A phenylalanine, set beside a tyrosine on a helix, marked the binding site on the target, a phage tail assembly chaperone from Comamonadaceae. Against this site, a 78-residue minibinder was varied one mutant at a time.

Target sequence: MKSYYVVDDEGYMVASGHYNHDAELKFYRAQHGARLRLGTPQNFVPTDAPSMTHRWHVGRCCWVCPAIDIASEWEKVRYKRDKLLAACDWRILPDAPTPQEERQAWLEYRTALRDITMQPDPLEISWPITPV

Starting binder sequence: QLYSKEQIEEARKIAEEALKRDYPKLAEGAKFYDGLEFVYKEYNPKNPPLSIGAPAYDKNGKDYFLRIDYETKRIISQ

This is the structural model for those sequences.
Amino acid sequence: MKSYYVVDDEGYMVASGHYNHDAELKFYRAQHGARLRLGTPQNFVPTDAPSMTHRWHVGRCCWVCPAIDIASEWEKVRYKRDKLLAACDWRILPDAPTPQEERQAWLEYRTALRDITMQPDPLEISWPITPV
Amino acid sequence: QLYSKEQIEEARKIAEEALKRDYPKLAEGAKFYDGLEFVYKEYNPKNPPLSIGAPAYDKNGKDYFLRIDYETKRIISQ
Repeated sequence: MKSYYVVDDEGYMVASGHYNHDAELKFYRAQHGARLRLGTPQNFVPTDAPSMTHRWHVGRCCWVCPAIDIASEWEKVRYKRDKLLAACDWRILPDAPTPQEERQAWLEYRTALRDITMQPDPLEISWPITPV
Repeated sequence: QLYSKEQIEEARKIAEEALKRDYPKLAEGAKFYDGLEFVYKEYNPKNPPLSIGAPAYDKNGKDYFLRIDYETKRIISQ
């Protein structure tokens, strides 16, 4: 099993993966370009992270807790909300095969999503559960 | 090895179920390559993954890079 990792422009590790065959590298190189590195970072032990908010800096070989940008965190929340809404748009179309009782549950789920930014803390969002 | 066998197997199941759910016609005859990519919040494995990257090919040999949102279990790009 071979590994790769991805480093952002500030030197922080942002992704990693594994693969068996070098023929697969074309996919990861297409995704990441010059950010892709083969192998594992020197001294990186993922279980050693001091908290959930620390990031590994490859060049410094250390865990760093970046300053939290609340506005940026709200943008991440809105992005996820928009993905979740898009994933269920079809279920509420007039011609959708969604049963009537399920339709109401999906409408309530979508309302909770649209209201997601009324919660006080972007780091501790209670996401609504999708109807099954 | 950065990931346990259990994490890899769970991610594979998530990707397989997402393909069948989101693109059932593509799933008829598609196969996954062996590799998987994990993206974590702040790249810290104490966090749940944000997304899984899973390369695949269809019955005609066309290649895809499927990205699955870990929380919704839905494919968000290909």

In the starting model, binder Tyr33, Pro55, Asp63 and Phe65 gathered around that phenylalanine, target Phe27. The binder's first strand paired with the target strand bearing Ser16 and His18, and the following loop reached toward target Met52 and Arg55. Each mutant was built on, and compared with, the best design so far, termed the baseline. All structures and effects on binding were computed, and none was tested by experiment.

## Mutant 1: p.Gly53Pro

The p.Gly53Pro mutant was predicted to bind far more loosely than the baseline. Gly53, in the binder's second strand, had made no steady target contact, yet the mutant could not be placed reliably. Proline restricts the backbone and lacks an amide hydrogen, so it may have distorted the strand that presented binder Pro55 to the target.

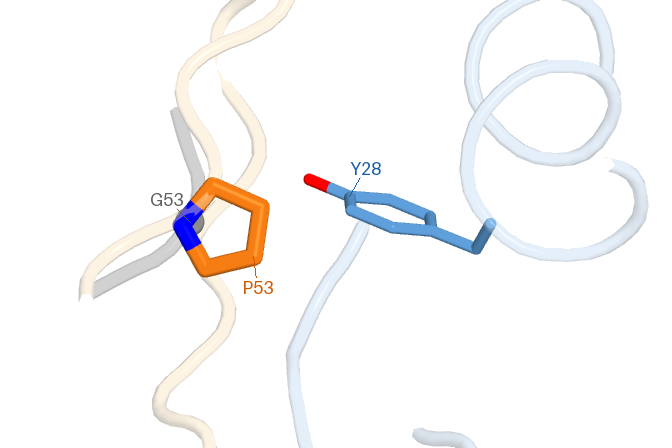
The p.Gly53Pro site near target Tyr28, with the old residue in gray, the new in orange and the target in blue. These views use one predicted model apiece and draw its polar contacts as dashes; the text counts only contacts that most of the models share.

## Mutant 2: p.Leu2Trp

The p.Leu2Trp variant kept its predicted affinity and was not adopted. Near the binder's N terminus, leucine had rested on target Thr40 and Phe44, and the larger indole also reached target Met13, Ser16, Pro41 and Pro46. Meanwhile, the salt bridge from binder Glu42 to target Arg55 disappeared. Broader packing thus brought no net benefit.

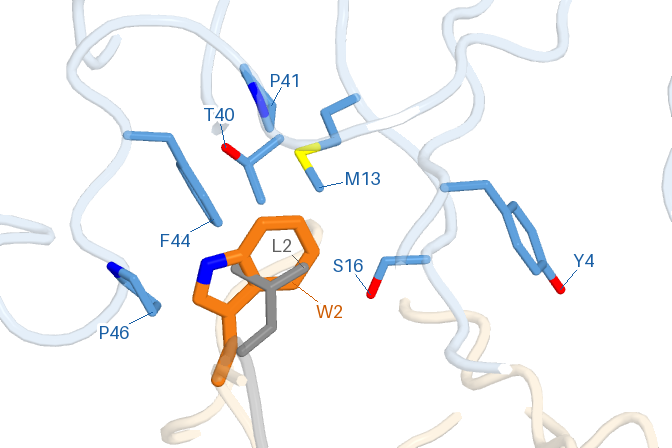
The p.Leu2Trp site with target Met13, Thr40, Phe44 and Pro46.

## Mutant 3: p.Leu36Asp + p.Pro45Tyr

Following p.Leu36Asp + p.Pro45Tyr, computed affinity decreased sharply from the baseline. Binder Leu36 had paired backbone to backbone with target His18 and packed against it, while loop residue Pro45 had touched target Pro46. No dependable pose emerged. Aspartate, charged and a poor strand former, plausibly upset the pairing, although the two mutations were not separated.

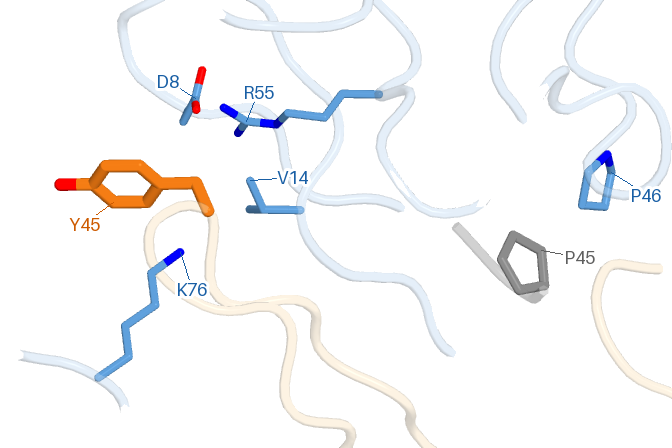
The p.Pro45Tyr site, with the mutant laid onto the earlier pose, near target Val14, Pro46 and Arg55.

## Mutant 4: p.Leu2Phe + p.Glu37Lys

The binder with p.Leu2Phe + p.Glu37Lys was expected to bind less avidly than the baseline. Its placement was uncertain. Glu37, in the binder's first strand, had hydrogen-bonded to target Tyr4 and His32, and lysine's ammonium group cannot accept such bonds. Since position 2 had tolerated tryptophan, the charge reversal was the likelier cause.

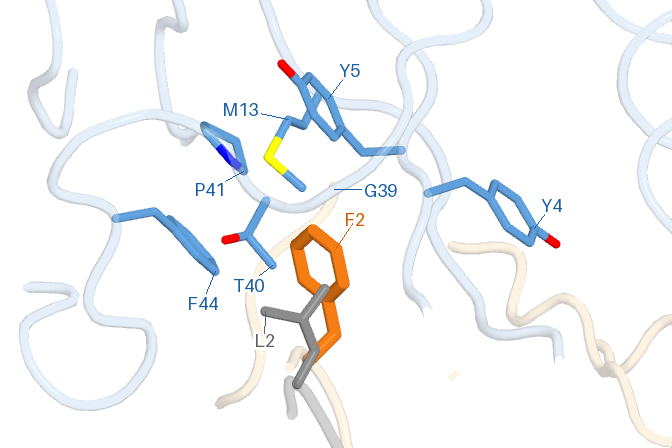
The p.Leu2Phe site with target Met13, Thr40, Pro41 and Phe44.

## Mutant 5: p.Gly35Asn

For p.Gly35Asn, the predicted binding verdict was unfavorable. Just before the binder's first strand, Gly35 had hydrogen-bonded through its backbone to target Glu24. The mutant gave no trustworthy pose, leaving only the inference that this loop needed glycine's small size or its unusual backbone angles.

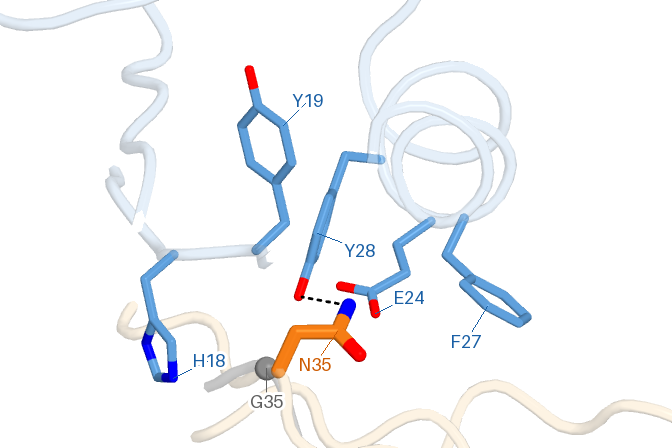
The p.Gly35Asn site among target His18, Glu24, Phe27 and Tyr28.

## Mutant 6: p.Glu42Asp + p.Phe65Tyr

In the models, p.Glu42Asp + p.Phe65Tyr was probably indistinguishable from the baseline, which stood. The shorter acid at loop position 42 still formed a salt bridge with target Arg55. In the binder's third strand, Tyr65 lay against target Phe27, Tyr28 and Gln31 as phenylalanine had, consistent with the ring doing the packing and the hydroxyl adding little.

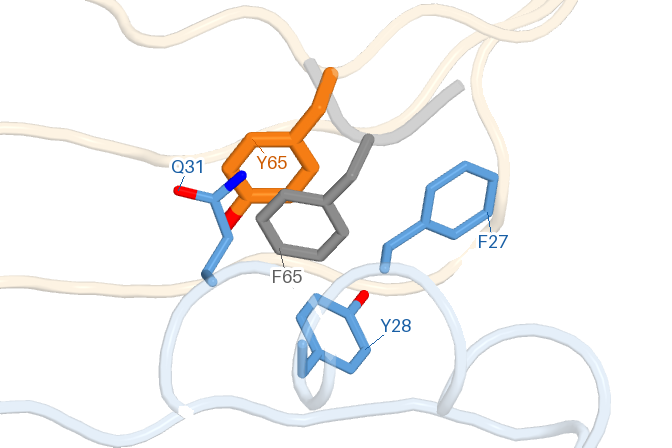
The p.Phe65Tyr site with target Phe27, Tyr28 and Gln31.

## Mutant 7: p.Tyr43Leu

The p.Tyr43Leu variant retained its modelled affinity without displacing the baseline. The binder's loop tyrosine had covered target Met13 through Ser16 and Phe44, and hydrogen-bonded to that serine. Leucine, smaller and without a hydroxyl, touched only target Met13 and Ala15, and binder Glu42 lost its salt bridge. A modest hydrophobic contact apparently sufficed.

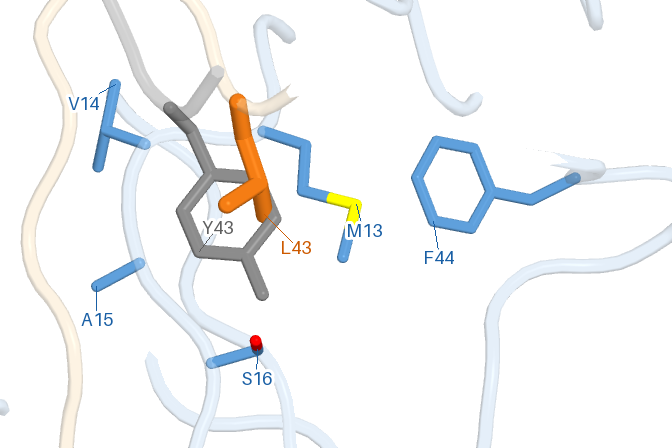
The p.Tyr43Leu site with target Met13, Ala15, Ser16 and Phe44.

## Mutant 8: p.Pro55Trp

Predicted affinity fell far below the baseline after p.Pro55Trp. The compact proline in the binder's second strand had nestled against target Phe27 and Tyr28, a common pairing of proline with aromatic rings. With tryptophan, no convincing complex was found, suggesting that the indole was too bulky for this space.

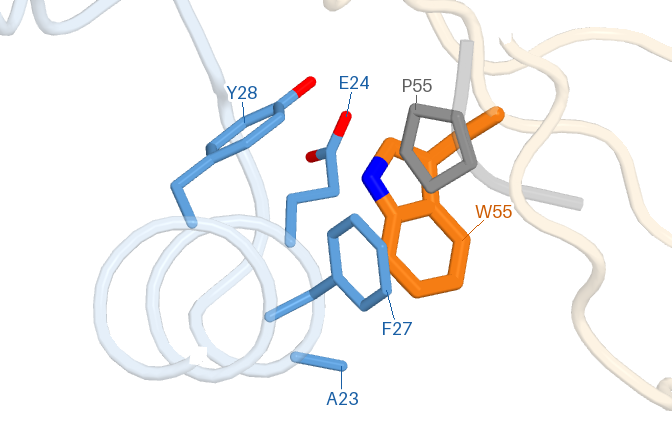
The p.Pro55Trp site with target Ala23, Glu24, Phe27 and Tyr28.

## Mutant 9: p.Pro45Asp

The binder with p.Pro45Asp was expected to bind as avidly as the baseline and was set aside. Aspartate preserved the contact with target Pro46, added target Thr47 and hydrogen-bonded to the backbone of target Ala49. This loop did not seem to need proline, although the cost of desolvating a carboxylate may have offset the new bond.

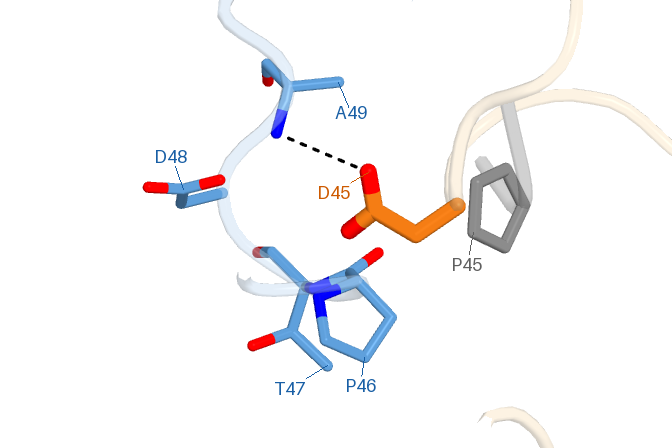
The p.Pro45Asp site beside target Pro46, Thr47, Asp48 and Ala49.

## Mutant 10: p.Ile76Trp

The computed verdict on p.Ile76Trp was neutral, leaving the baseline unchanged. Neither side chain, in the binder's fourth strand, engaged the target steadily. Elsewhere, binder Leu36 and Arg67 gained hydrogen bonds to target Tyr28 and Gln31, respectively, while binder Tyr43 lost its bond to target Ser16 and binder Glu42 its salt bridge. These shifts may have balanced out.

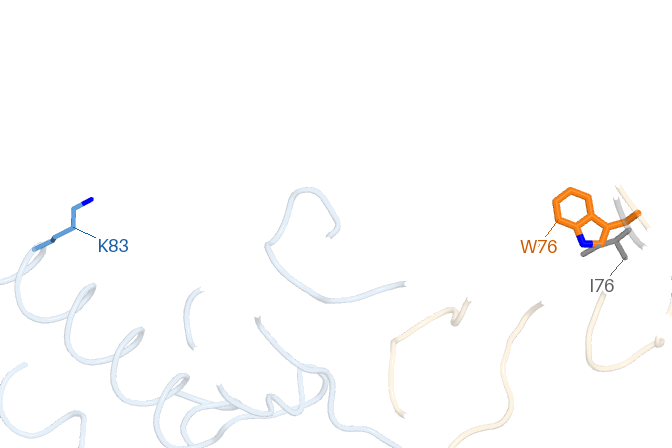
The p.Ile76Trp site near target Lys83.

## Mutant 11: p.Glu42Ser

The p.Glu42Ser mutant was predicted to bind more tightly and became the new baseline. Glutamate had packed against target Arg55 and formed a salt bridge with it, whereas serine only grazed target Met52 through Arg55. Binder Tyr43 also left target Ala15. These losses did not explain the gain. The bridge had lapsed in earlier mutants without net cost, and a small, uncharged residue perhaps let the loop settle more easily than either acid had.

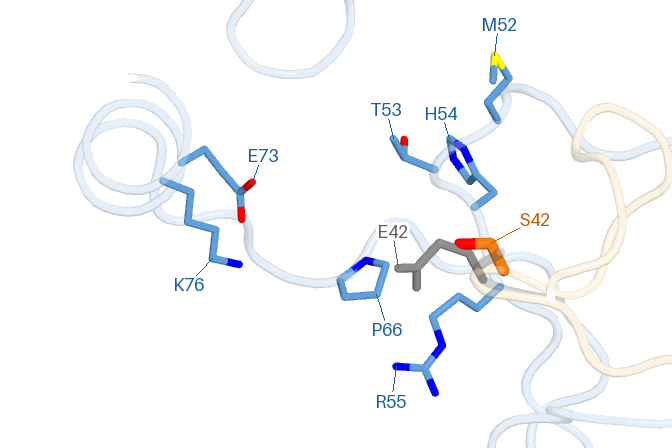
The p.Glu42Ser site with target Met52, Thr53, His54 and Arg55.

## Mutant 12: p.Glu37Val

The p.Glu37Val variant suffered a large loss of predicted affinity. Glutamate had packed against target Tyr4 and His32 and hydrogen-bonded to both, while valine yielded no reliable pose. Because valine generally suits strands, the loss pointed to the missing reach and polarity of the glutamate, in keeping with the earlier lysine mutant.

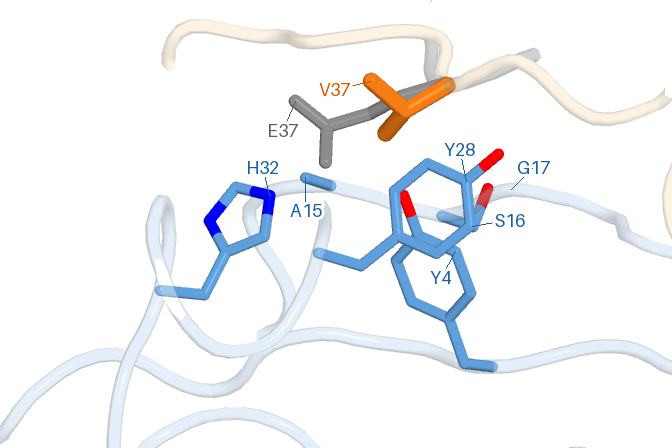
The p.Glu37Val site among target Tyr4, Ala15, Tyr28 and His32.

## Mutant 13: p.Asp34Asn + p.Tyr43Glu

Relative to the baseline, modelled affinity decreased after p.Asp34Asn + p.Tyr43Glu. At loop position 34, asparagine kept the hydrogen bond to target Asn20 and removed a negative charge near target Glu24. Binder Glu43 still touched target Met13 and Phe44 but lost tyrosine's packing and hydrogen bond with target Ser16. A carboxylate probably suited this hydrophobic patch less than leucine had, though either mutation could have been responsible.

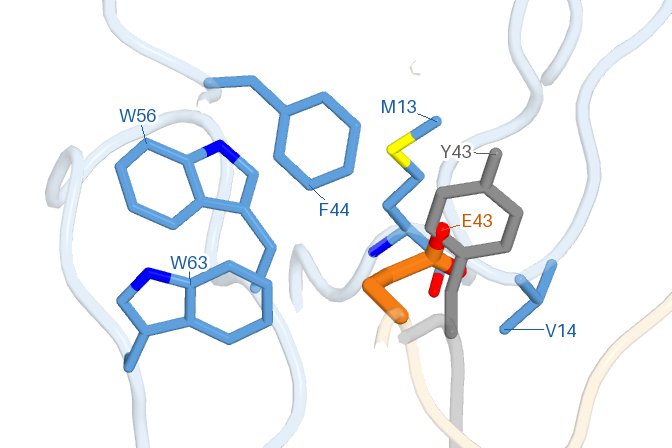
The p.Tyr43Glu site, with the old binder laid onto the new pose, near target Met13, Phe44 and Trp56.

## Mutant 14: p.Asp34Gly + p.Phe38Leu

With p.Asp34Gly + p.Phe38Leu, the binder was expected to bind less avidly than the baseline. Glycine gave up the hydrogen bond to target Asn20 and scarcely reached that residue. In the first strand, binder Leu38 maintained the backbone pairing with target Ser16, but that between binder Tyr40 and target Val14 was lost. The strand may have loosened at both ends, with each mutation's share unresolved.

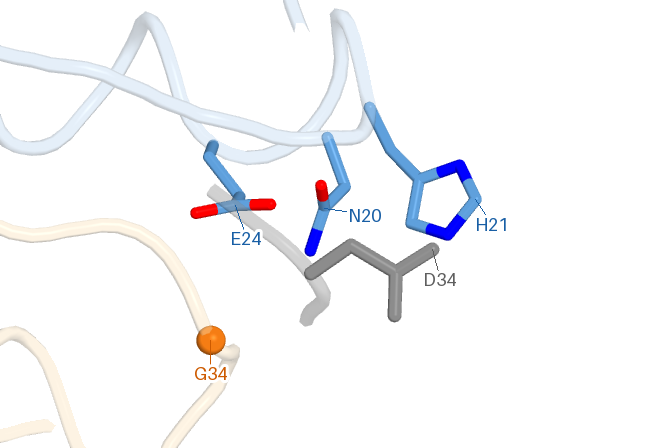
The p.Asp34Gly site with target Asn20, His21 and Glu24.

## Mutant 15: p.Arg12Tyr + p.Asp34Asn

The prediction flagged p.Arg12Tyr + p.Asp34Asn as probably looser than the baseline. Position 12, in the binder's first helix, had no persistent target contact before or after. Binder Asn34 this time touched target Asn20 without a hydrogen bond, and binder Gly35 lost its bond to target Glu24. Each mutant lacking Asp34 had fared worse, suggesting a useful role despite the nearby like charge, but each also carried a second mutation.

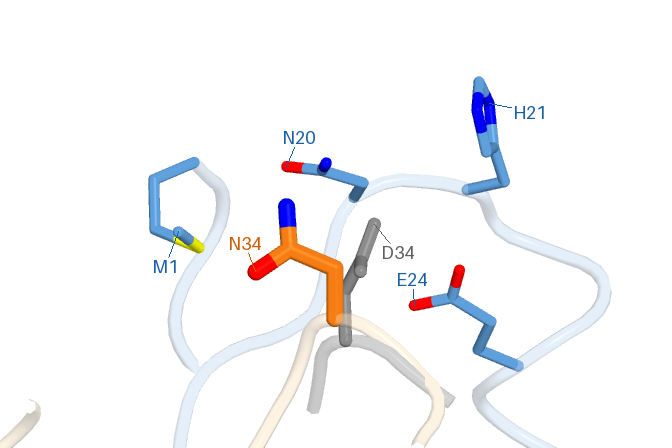
The p.Asp34Asn site with target Met1, Asn20, His21 and Glu24.

## Mutant 16: p.Asp63Ala

The p.Asp63Ala variant held its computed affinity and was not carried forward. In the binder's third strand, alanine forfeited the salt bridge to target Lys26 but stayed against target Phe27. The backbones of binder Gly35 and Leu36 gained hydrogen bonds to target Tyr28. Either these compensated, or the bridge had contributed little.

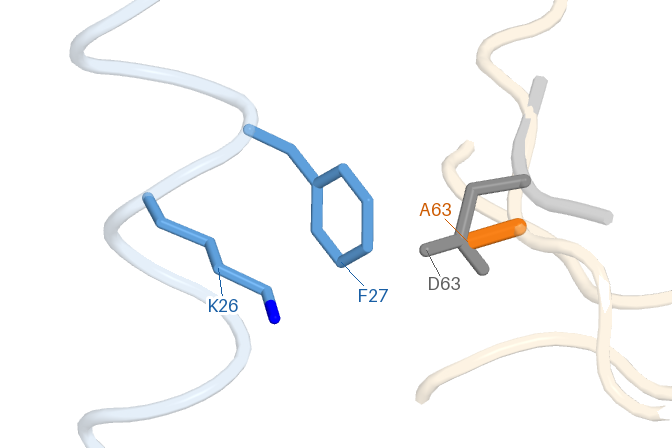
The p.Asp63Ala site beside target Lys26 and Phe27.

## Mutant 17: p.Lys46Ala + p.Asn47Val

Following p.Lys46Ala + p.Asn47Val, predicted affinity increased greatly, and both mutations joined the baseline. Binder Lys46 had leaned on target Ala49, and binder Asn47 had packed on target Met52 and hydrogen-bonded to its backbone. Alanine made no lasting contact, and valine merely brushed that methionine.

Elsewhere, binder Tyr40 gained packing on target Met13 and Val14, binder Leu2 moved from target Thr40 and Phe44 to Pro46, and binder Tyr3 lost its hydrogen bond to target Ser16. Releasing the loop may have allowed a better fit along the target strand, although neither mutation could be credited alone.

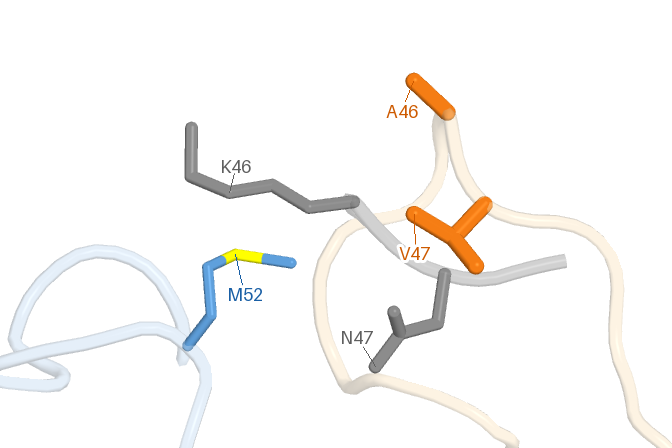
The p.Lys46Ala + p.Asn47Val sites, with the old binder laid onto the new pose, near target Met52.

## Mutant 18: p.Ile8Trp + p.Gly53Pro

The binder with p.Ile8Trp + p.Gly53Pro was expected to bind far less avidly than the baseline. Ile8, in the binder's first helix, had packed against target His18, and the mutant could not be positioned with confidence. Proline at position 53 had been very damaging alone and could account for the result, so the tryptophan's effect remained unknown.

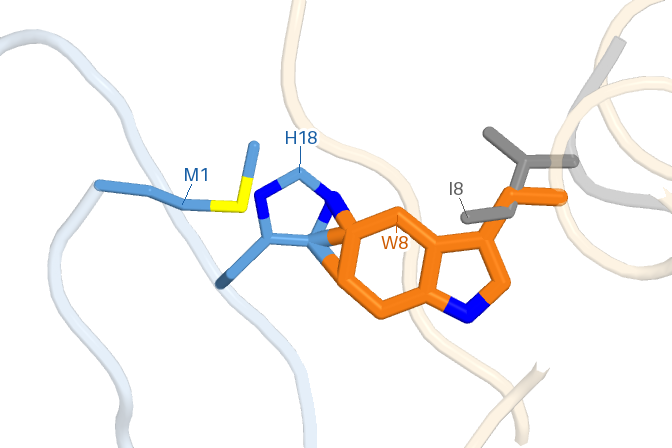
The p.Ile8Trp site with target Met1 and His18.

## What the predictions favored

The best design carried p.Glu42Ser + p.Lys46Ala + p.Asn47Val and was predicted to bind far better than the starting binder, with a confidently modelled interface.

Final binder sequence: QLYSKEQIEEARKIAEEALKRDYPKLAEGAKFYDGLEFVYKSYNPAVPPLSIGAPAYDKNGKDYFLRIDYETKRIISQ

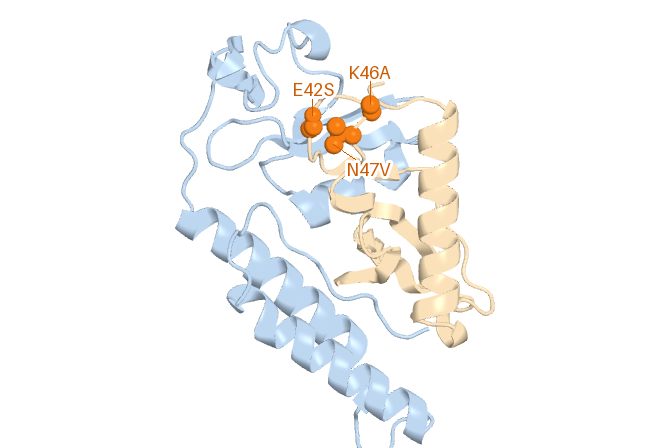
The whole final complex, with the target in pale blue, the binder in pale orange and the side chains that differ from the start as orange spheres.

The predictions favored a binder whose Leu36, Phe38 and Tyr40 paired backbones with target His18, Ser16 and Val14. Along this segment, they preferred glutamate at position 37 for target Tyr4 and His32, glycine at 35 and, less certainly, aspartate at 34 for target Asn20. The target helix bearing Phe27 and Tyr28 was suited by a compact proline at binder position 55 and an aromatic ring at 65, with glycine retained at 53.

In the binder's loop, the models favored small, uncharged residues at position 42 and, jointly, at 46 and 47. Position 43 had accepted leucine early on, but in the final model its tyrosine packed among target Phe44, Arg55, Trp56 and Trp63 and hydrogen-bonded to the target backbone, which argued for keeping it.

The predictions weighed against proline at binder position 53, tryptophan at 55, asparagine at 35 and replacement of Glu37, and more tentatively against acids at 36 and 43. Extra bulk at 2 or 76 brought no predicted gain. Overall, they favored preserving the paired strand and its polar contacts while trimming the adjacent loop.